Target, a TetR family transcriptional regulator from Seleniivibrio woodruffii (possibly one domain of it): MKKNAKQKILEAAMDVFGEQGFRAATVREICKKAGVNIALVNYHFKSKKLLYMELFNAISADIDTKYPMSRYVNPEMKKEDKLKGLIQMFVHRFFGPDGLGSSKPRLRLVNREMLEPTEVMELIILQKMADIKAVGTGIFREYLGEDLPEERINLFIISVLAQCAYPMFASEILKGAGLIRSGEPEFCKYLVDHVYHFTVSALEQMRGK
Binder, a 79-residue minibinder, as it stands at the start: RPRYREIRDELDDDGDERIRAYLLDGDDDDEDEFVLFRSRRNDGGEWQIESLELYKIPRDDDDLSDEELWRRLEDRINQ

The predicted pose of the binder on its target:
């Protein structure tokens, strides 16, 4: 199967940006790694900044297609199933065979962006976070009611997301310390179960108040 | 201080397309840098960015409203 030039460029860009960061990376180096001339990159992507944005958009679209929210959460579900589904979605998007963390180049790129964020990445993440926030808010409002301030609801969303994401971002140190075995088939199930029960316990404490 | 300013977030009449426009916090004192996102709902009901475009427009005034900034971007888009 022959990869088109656009895909070759995106794969090379992932490696170069992940290794060097946005500022240090050059279009010429990306062209060299992709085996294409610079005119072709300029034709497809126009600039280094737009190439960087298109790369993150392509990664995001791939993950969303492979692990769509509708597979995990729908309006007809009871709140317990919605919450577990949301957690499953995060864990699958991070640790699934086609997830963000399943590719060493993807993980390196994301880790670097998390350490030194760019404003362009924030704009792509902002749209994705809006969908997640809408669904998460709905779920937590079913548990907690309408009176709790939005910023308190947001902390529940952030807490769930953080518990699911941290083992991906810190996987090397956590594996080295013997704290996780993220490559094992049962890991996703154990993480989902843990985050679910941890979250429900917190919600139950707040309900009693 | 924010890295960007949202100047437009609109749905089309059918609710199938979304346009978002932002003024970016850039280093260049002579130009405003805008990014434009065009999105559509995917099969799973999540917004997907179908295109993004970057525009550099010579800076006119420092205190323009969101609507004034959008008009400048829109004029450039239609050129």
């Amino acid at each position: 199967m022959k990869k088109n030039a656009k895909q070759k460029i995106l794969e090379a860009a992932m490696d170069v940006f992940g290794e060097q960061g946005f500022r240090a990376a050059t279009v010429r180096e990306i062209c060299k790694k992709a085996g294409v001339n610079i005119a072709l990159v300029n034709y497809h992507f126009k600039s280094k900044k737009l190439l960087y944005m298109e790369l993150f958009n392509a990664i995001s679209a791939d993950i969303d297609t492979k692990y769509p929210m509708s597979r995990y959460v729908n309006p007809e579900m009871k709140k317990e199933d919605k919450l577990k589904g949301l957690i499953q979605m995060f864990v699958h998007r991070f640790f699934g065979p086609d997830g963000l963390g399943s590719s060493k180049p993807r993980l390196r790129l994301v880790n670097r962006e998390m350490l030194e964020p760019t404003e362009v990445m924030e704009l792509i993440i902002l749209q994705k976070m809006a969908d997640i926030k809408a669904v998460g808010t709905g779920i937590f409002r079913e548990y907690l009611g309408e009176d709790l301030p939005e910023e308190r609801i947001n902390l529940f969303i952030i807490s769930v997301l953080a518990q699911c994401a941290y083992p991906m971002f810190a996987s090397e140190i956590l594996k080295g310390a013997g704290l996780i075995r993220s490559g094992e088939p049962e890991f996703c199930k154990y993480l989902v179960d843990h985050v679910y029960h941890f979250t429900v316990s917190a919600l139950e404490q707040m309900r009693g108040k | 201080r924010p890295r960007y300013r949202e100047i437009r977030d609109e749905l089309d009449d059918d609710g199938d397309e979304r346009i978002r426009a932002y003024l970016l916090d850039g280093d260049d004192d002579d130009e405003d840098e805008f990014v434009l996102f065009r999105s559509r709902r995917n099969d799973g009901g999540e917004w997907q960015i179908e295109s993004l475009e970057l525009y550099k427009i010579p800076r006119d005034d420092d205190d323009l409203s969101d609507e004034e900034l959008w008009r400048r971007l829109e004029d450039r888009i239609n050129q």

The site is mostly helical. Its greasy part is Leu50, Met53, Leu123, Ile124 and Leu126 of the target, and around that lie charged and polar groups: Lys49, Asp64, Arg93, Glu119, Glu122, Gln127 and Asp131. The binder covers it with four strands and a loop near its start. In the starting model, binder residues Tyr4, Tyr22, Val35, Phe37, Ile49 and Leu52 meet the greasy part, while Arg20, Glu33, Ser39, Arg41 and Glu46 make polar or charged contacts. All structures and effects here are computed from models and interface scores; nothing was tested at the bench, so whether any of these designs binds is unknown. Each trial changes the working design, meaning the best one so far.

Trial 1 is F37Y, on strand 3 of the binder. It is predicted to be harmless, and the working design stays as it was. Phe37 rests against the target's Leu123 and Ile124; Tyr37 keeps Leu123 but loses Ile124. The aromatic ring is still there, which probably explains why so little changes.

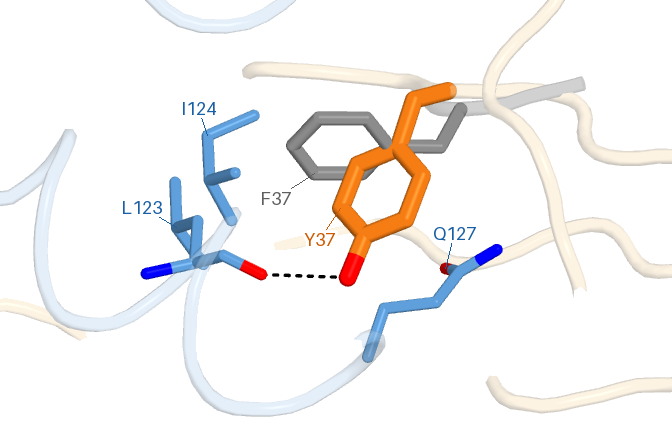
Close-up of F37Y near the target's Leu123, Ile124 and Gln127, with the old side chain gray, the new one orange and the target's residues blue. Dashes in these pictures mark polar contacts in a single prediction; the text follows the consensus of the predictions, so the two can differ.

Trial 2 is Q48R, on strand 4. This one also comes out as neutral, so the working design is unchanged. Gln48 lies against the target's Ala61, and Arg48 does too, while adding a hydrogen bond to Thr65. Elsewhere, the salt bridge from the binder's Arg41 to the target's Asp131 disappears. The gain and the loss may roughly cancel.

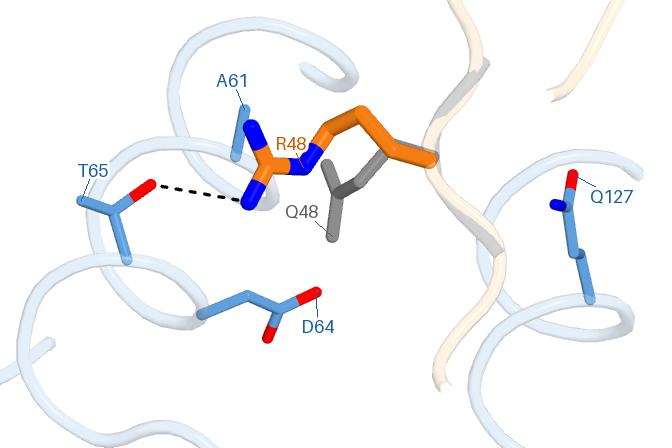
Close-up of Q48R near the target's Ala61, Asp64, Thr65 and Gln127.

Trial 3 is Y22D+L54M, on strands 2 and 4. The pair is predicted to make no real difference, and it is not carried forward. Asp22 still touches the target's Leu123, as Tyr22 does. Met54 reaches Lys49 and Leu50, where Leu54 has only slight contact. Against that, Arg20 and Ser39 of the binder both lose their hydrogen bonds to Gln127. Better contact at 54 may be offsetting those losses, but the two mutations can't be separated.

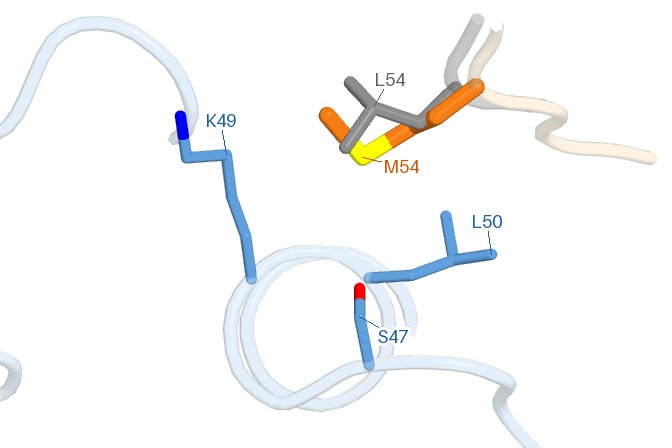
Close-up of L54M near the target's Ser47, Lys49 and Leu50.

Trial 4 is R18D+E46M, on strands 2 and 4. Together they are predicted to be harmful, and the working design stays put. Residue 18 has only marginal contact with the target's Gln127 before and after. Glu46 does much more: it forms a salt bridge with Arg93 and its side chain hydrogen-bonds to the backbone of Met69, despite sitting near the like-charged Asp64. Met46 keeps contact with Met69 and touches Asp131, but being uncharged it cannot pair with Arg93, a likely part of the cost.

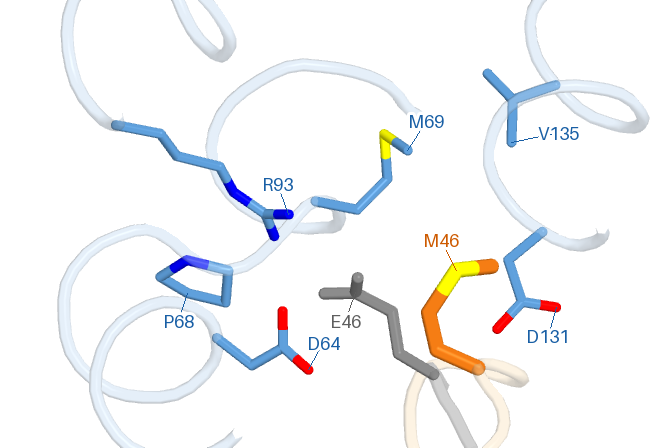
Close-up of E46M near the target's Asp64, Met69, Arg93 and Asp131.

Trial 5 is R20L+L52K, again on strands 2 and 4. The prediction is strongly harmful, and the pair is dropped. Arg20 hydrogen-bonds to the target's Gln127, and Leu52 sits against Leu50 and Met53. With both changed, the model no longer places either residue reliably, so there are no new contacts to interpret. A charged Lys facing two greasy residues is a plausible problem, as is the loss of a polar partner for Gln127.

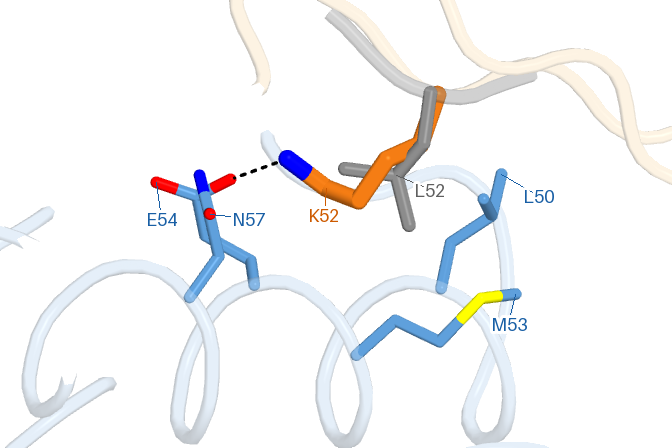
Close-up of L52K near the target's Leu50, Met53, Glu54 and Asn57.

Trial 6 is Y22F+L52I, at two positions already visited. This pair is predicted to be helpful and becomes the working design. Phe22 keeps Leu123 and adds Leu126; Ile52 keeps Leu50 and Met53 and adds Glu54. Ser39 loses its hydrogen bond to Gln127 along the way. Phe lacks Tyr's hydroxyl, which probably suits a spot between two leucines, though the trial doesn't show how much each mutation contributes.

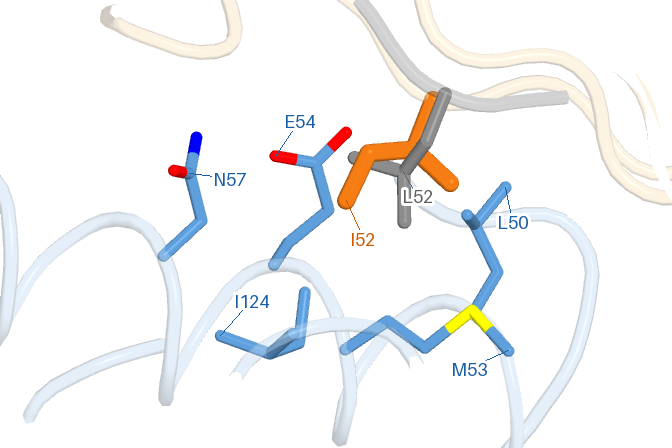
Close-up of L52I near the target's Leu50, Met53, Glu54 and Asn57.

Trial 7 is S39N, on strand 3. Made alone, it is predicted to be helpful, and it joins the working design. Ser39 has no steady partner at this stage, whereas Asn39 hydrogen-bonds to the target's Gln127. Asn is longer than Ser and carries an amide, which likely helps it reach that polar residue. Tyr4 also gains a hydrogen bond to Glu122, and the side chain of Arg20 gains one to the backbone of Leu126.

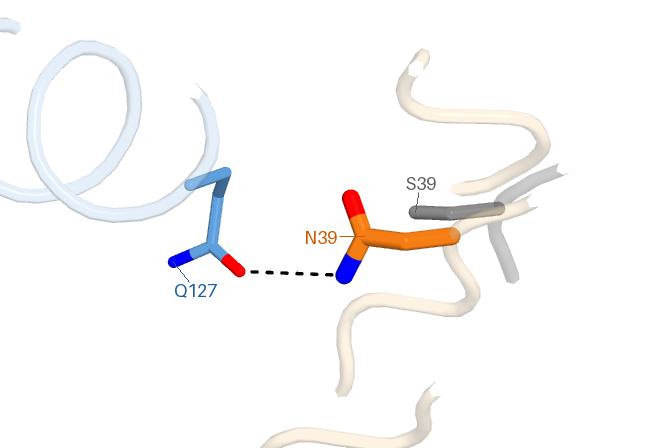
Close-up of S39N near the target's Gln127.

Trial 8 is R20K+L54K, on strands 2 and 4. It is predicted to be strongly harmful, so the working design is kept. Lys20 touches Gln127 but lacks Arg20's hydrogen bond to the backbone of Leu126. Leu54 now sits against Lys49, Leu50 and Met53; Lys54 keeps only Leu50 and hydrogen-bonds to Ser47. A positive charge near the target's Lys49 is probably unwelcome, but the blame can't be divided.

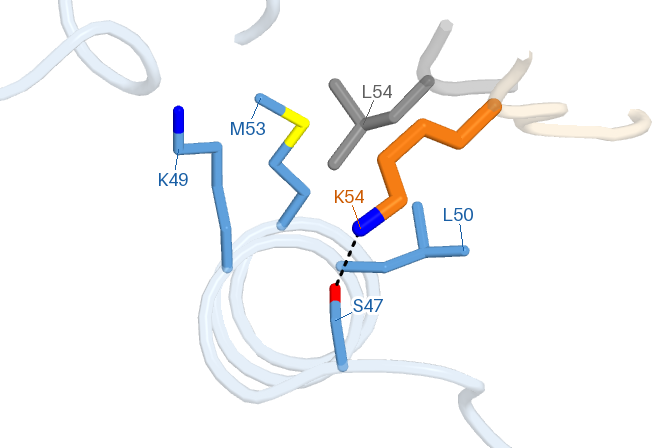
Close-up of L54K near the target's Ser47, Lys49, Leu50 and Met53.

Trial 9 is R20Q+L54V, at the same two positions. Once more the prediction is strongly harmful, and nothing is carried forward. Gln20 hydrogen-bonds to Gln127 instead of the Leu126 backbone. Val54 has only faint contact with Leu50 and Met53, probably because it is shorter than Leu. Arg3 gains a salt bridge with Glu122, which evidently doesn't make up the difference.

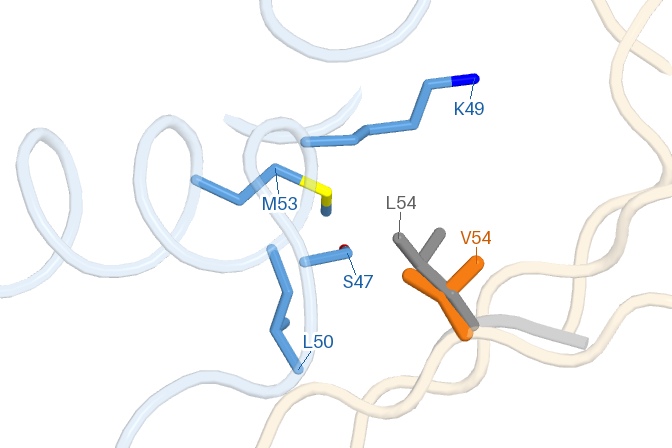
Close-up of L54V near the target's Ser47, Lys49, Leu50 and Met53.

Trial 10 is F37T+N39H, both on strand 3. The pair is predicted to be strongly harmful and is left out. Phe37 touches Leu123, Ile124 and Gln127, while Thr37 has no steady contact with the target. His39 keeps the hydrogen bond to Gln127, so that contact doesn't account for the drop. Thr is likely too small to fill the space of a Phe.

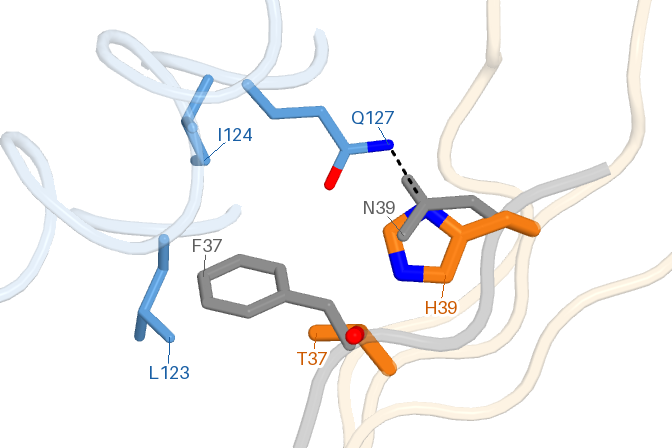
Close-up of F37T+N39H near the target's Leu123, Ile124 and Gln127.

Trial 11 is F37M, on its own. It is predicted to be harmful, though less severely than the previous pair, and the working design stands. Met37 holds on to Leu123 but loses Ile124 and Gln127. The salt bridge between Arg41 and the target's Asp131 goes as well. Met is greasy but has no ring, and that flat aromatic surface seems to matter here.

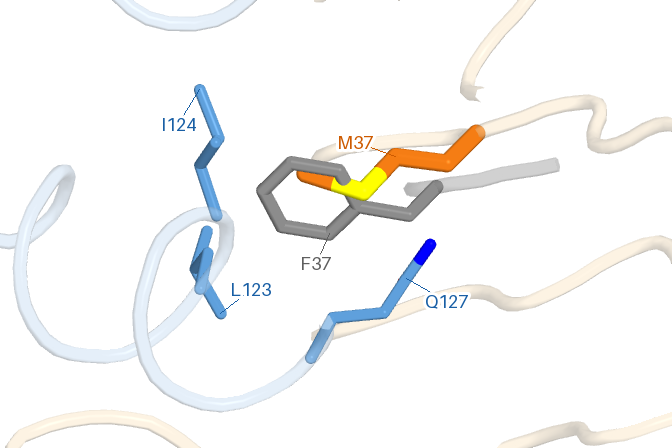
Close-up of F37M near the target's Leu123, Ile124 and Gln127.

Trial 12 is L54Y, also a single mutation, near the end of strand 4. The computed effect is harmful, and Leu54 stays. Tyr54 keeps Lys49 but gives up Leu50 and Met53, and Arg20 loses its bond to the Leu126 backbone. Tyr is probably too bulky, or too polar at its tip, to settle where Leu does.

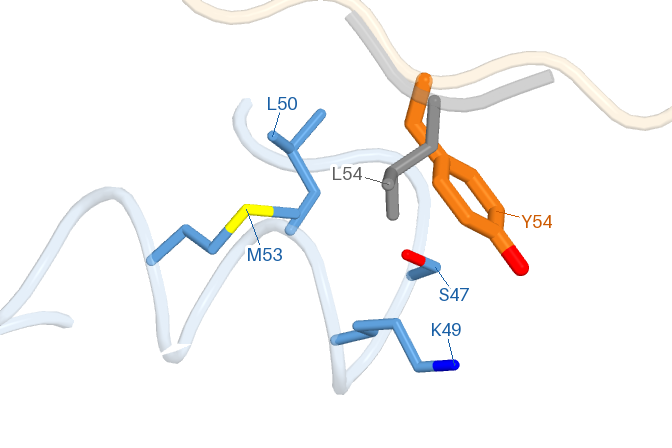
Close-up of L54Y near the target's Ser47, Lys49, Leu50 and Met53.

Trial 13 is R3L+N39Q, in the loop and on strand 3. Predicted to be strongly harmful, it leaves the working design as it was. Arg3 lies against the target's Pro117 and Glu119; Leu3 moves to Glu122. Gln39 still hydrogen-bonds to Gln127, so the contacts at 39 don't explain the result. Losing a positive charge beside acidic residues may be part of it.

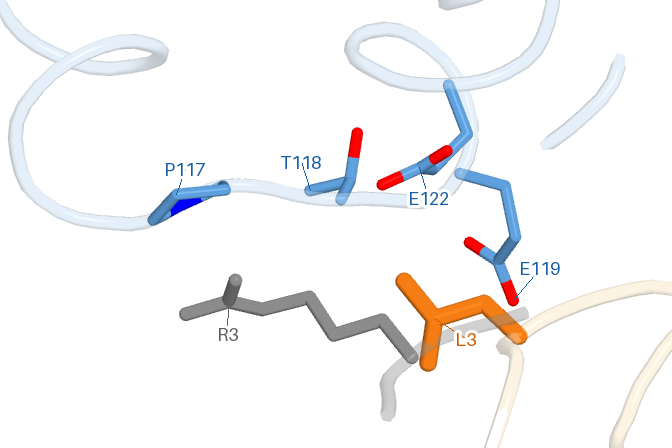
Close-up of R3L near the target's Pro117, Thr118, Glu119 and Glu122.

Trial 14 is F22D+I52L, on strands 2 and 4. This is predicted to be strongly harmful and goes no further. Asp22 keeps Leu123 but loses Leu126, while Leu52 actually touches more of the target than Ile52, adding Glu54 and Asn57. A charged Asp fits poorly among leucines, which may be the larger problem. Still, Asp22 looked harmless in trial 3, in a different background, so some doubt remains.

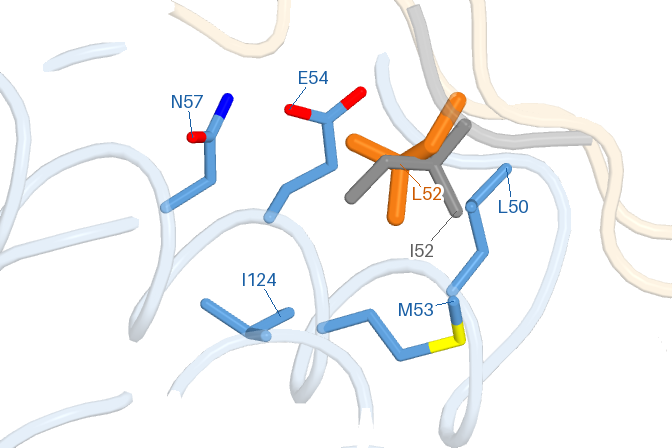
Close-up of I52L near the target's Leu50, Met53, Glu54 and Asn57.

Trial 15 is N39Y+E46R, on strands 3 and 4. The pair is predicted to be strongly harmful, and the working design is retained. Tyr39 touches Gln127 without the hydrogen bond. Arg46 forms a salt bridge with Asp131, but the ones Glu46 makes to Arg93 and to the Met69 backbone are gone. Arg can't pair with another Arg, so the swap probably costs more than it gains.

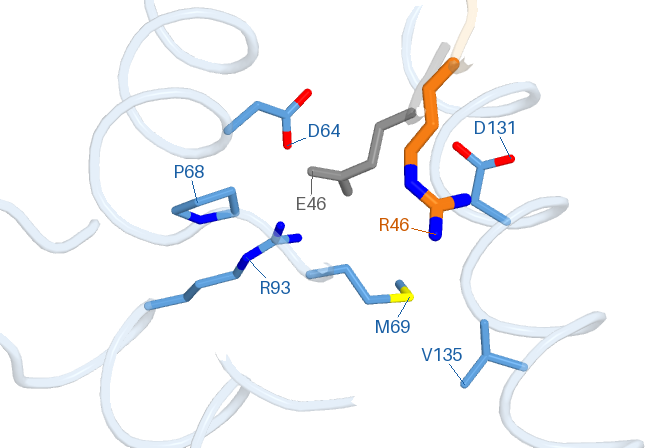
Close-up of E46R near the target's Asp64, Met69, Arg93 and Asp131.

The best design overall is therefore the one reached in trial 7, the start plus Y22F, L52I and S39N, and it is predicted to be far better than the start: RPRYREIRDELDDDGDERIRAFLLDGDDDDEDEFVLFRNRRNDGGEWQIESIELYKIPRDDDDLSDEELWRRLEDRINQ

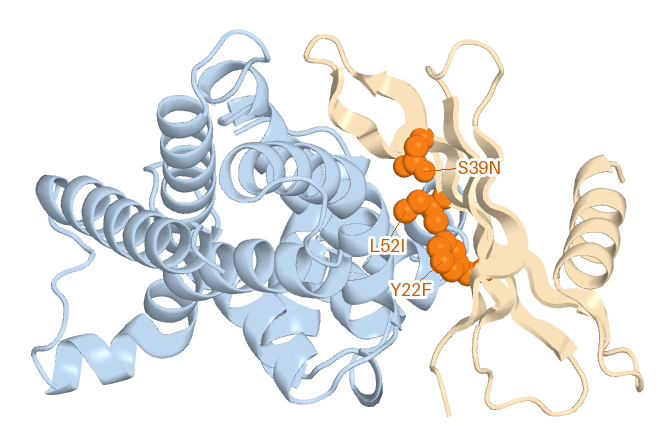
The whole final complex, with the target pale blue, the binder pale orange and the side chains that differ from the start as orange spheres.

So what does this target want from a binder? The predictions favor a greasy core with polar and charged contacts around it. Position 37 faces Leu123 and Ile124 and wants a large aromatic: Tyr is tolerated, Met is worse, and Thr fares badly in a pair. Position 54 wants Leu over Tyr, and Lys and Val also do poorly there, though only alongside changes at 20. Phe at 22 and Ile at 52 came in together, so their shares are unknown, but both face greasy residues, and Lys at 52 belongs to a pair that fails badly.

Around that core, Asn at 39 is the clearest single gain, through Gln127. His and Gln keep that bond yet sit in losing pairs, so the bond alone is no guarantee. Arg at 20 looks worth keeping, since Leu, Lys and Gln all appear in strongly harmful pairs, though none was tried alone. Glu at 46 suits Arg93, and both replacements, Met and Arg, lose that salt bridge in harmful pairs. Arg at 3, near Glu119, is probably best left positive. Position 48 seems more forgiving, at least toward Arg. What to avoid, on these predictions, is shrinking the aromatic at 37, putting Lys against the greasy patch, or giving up the negative charge opposite Arg93.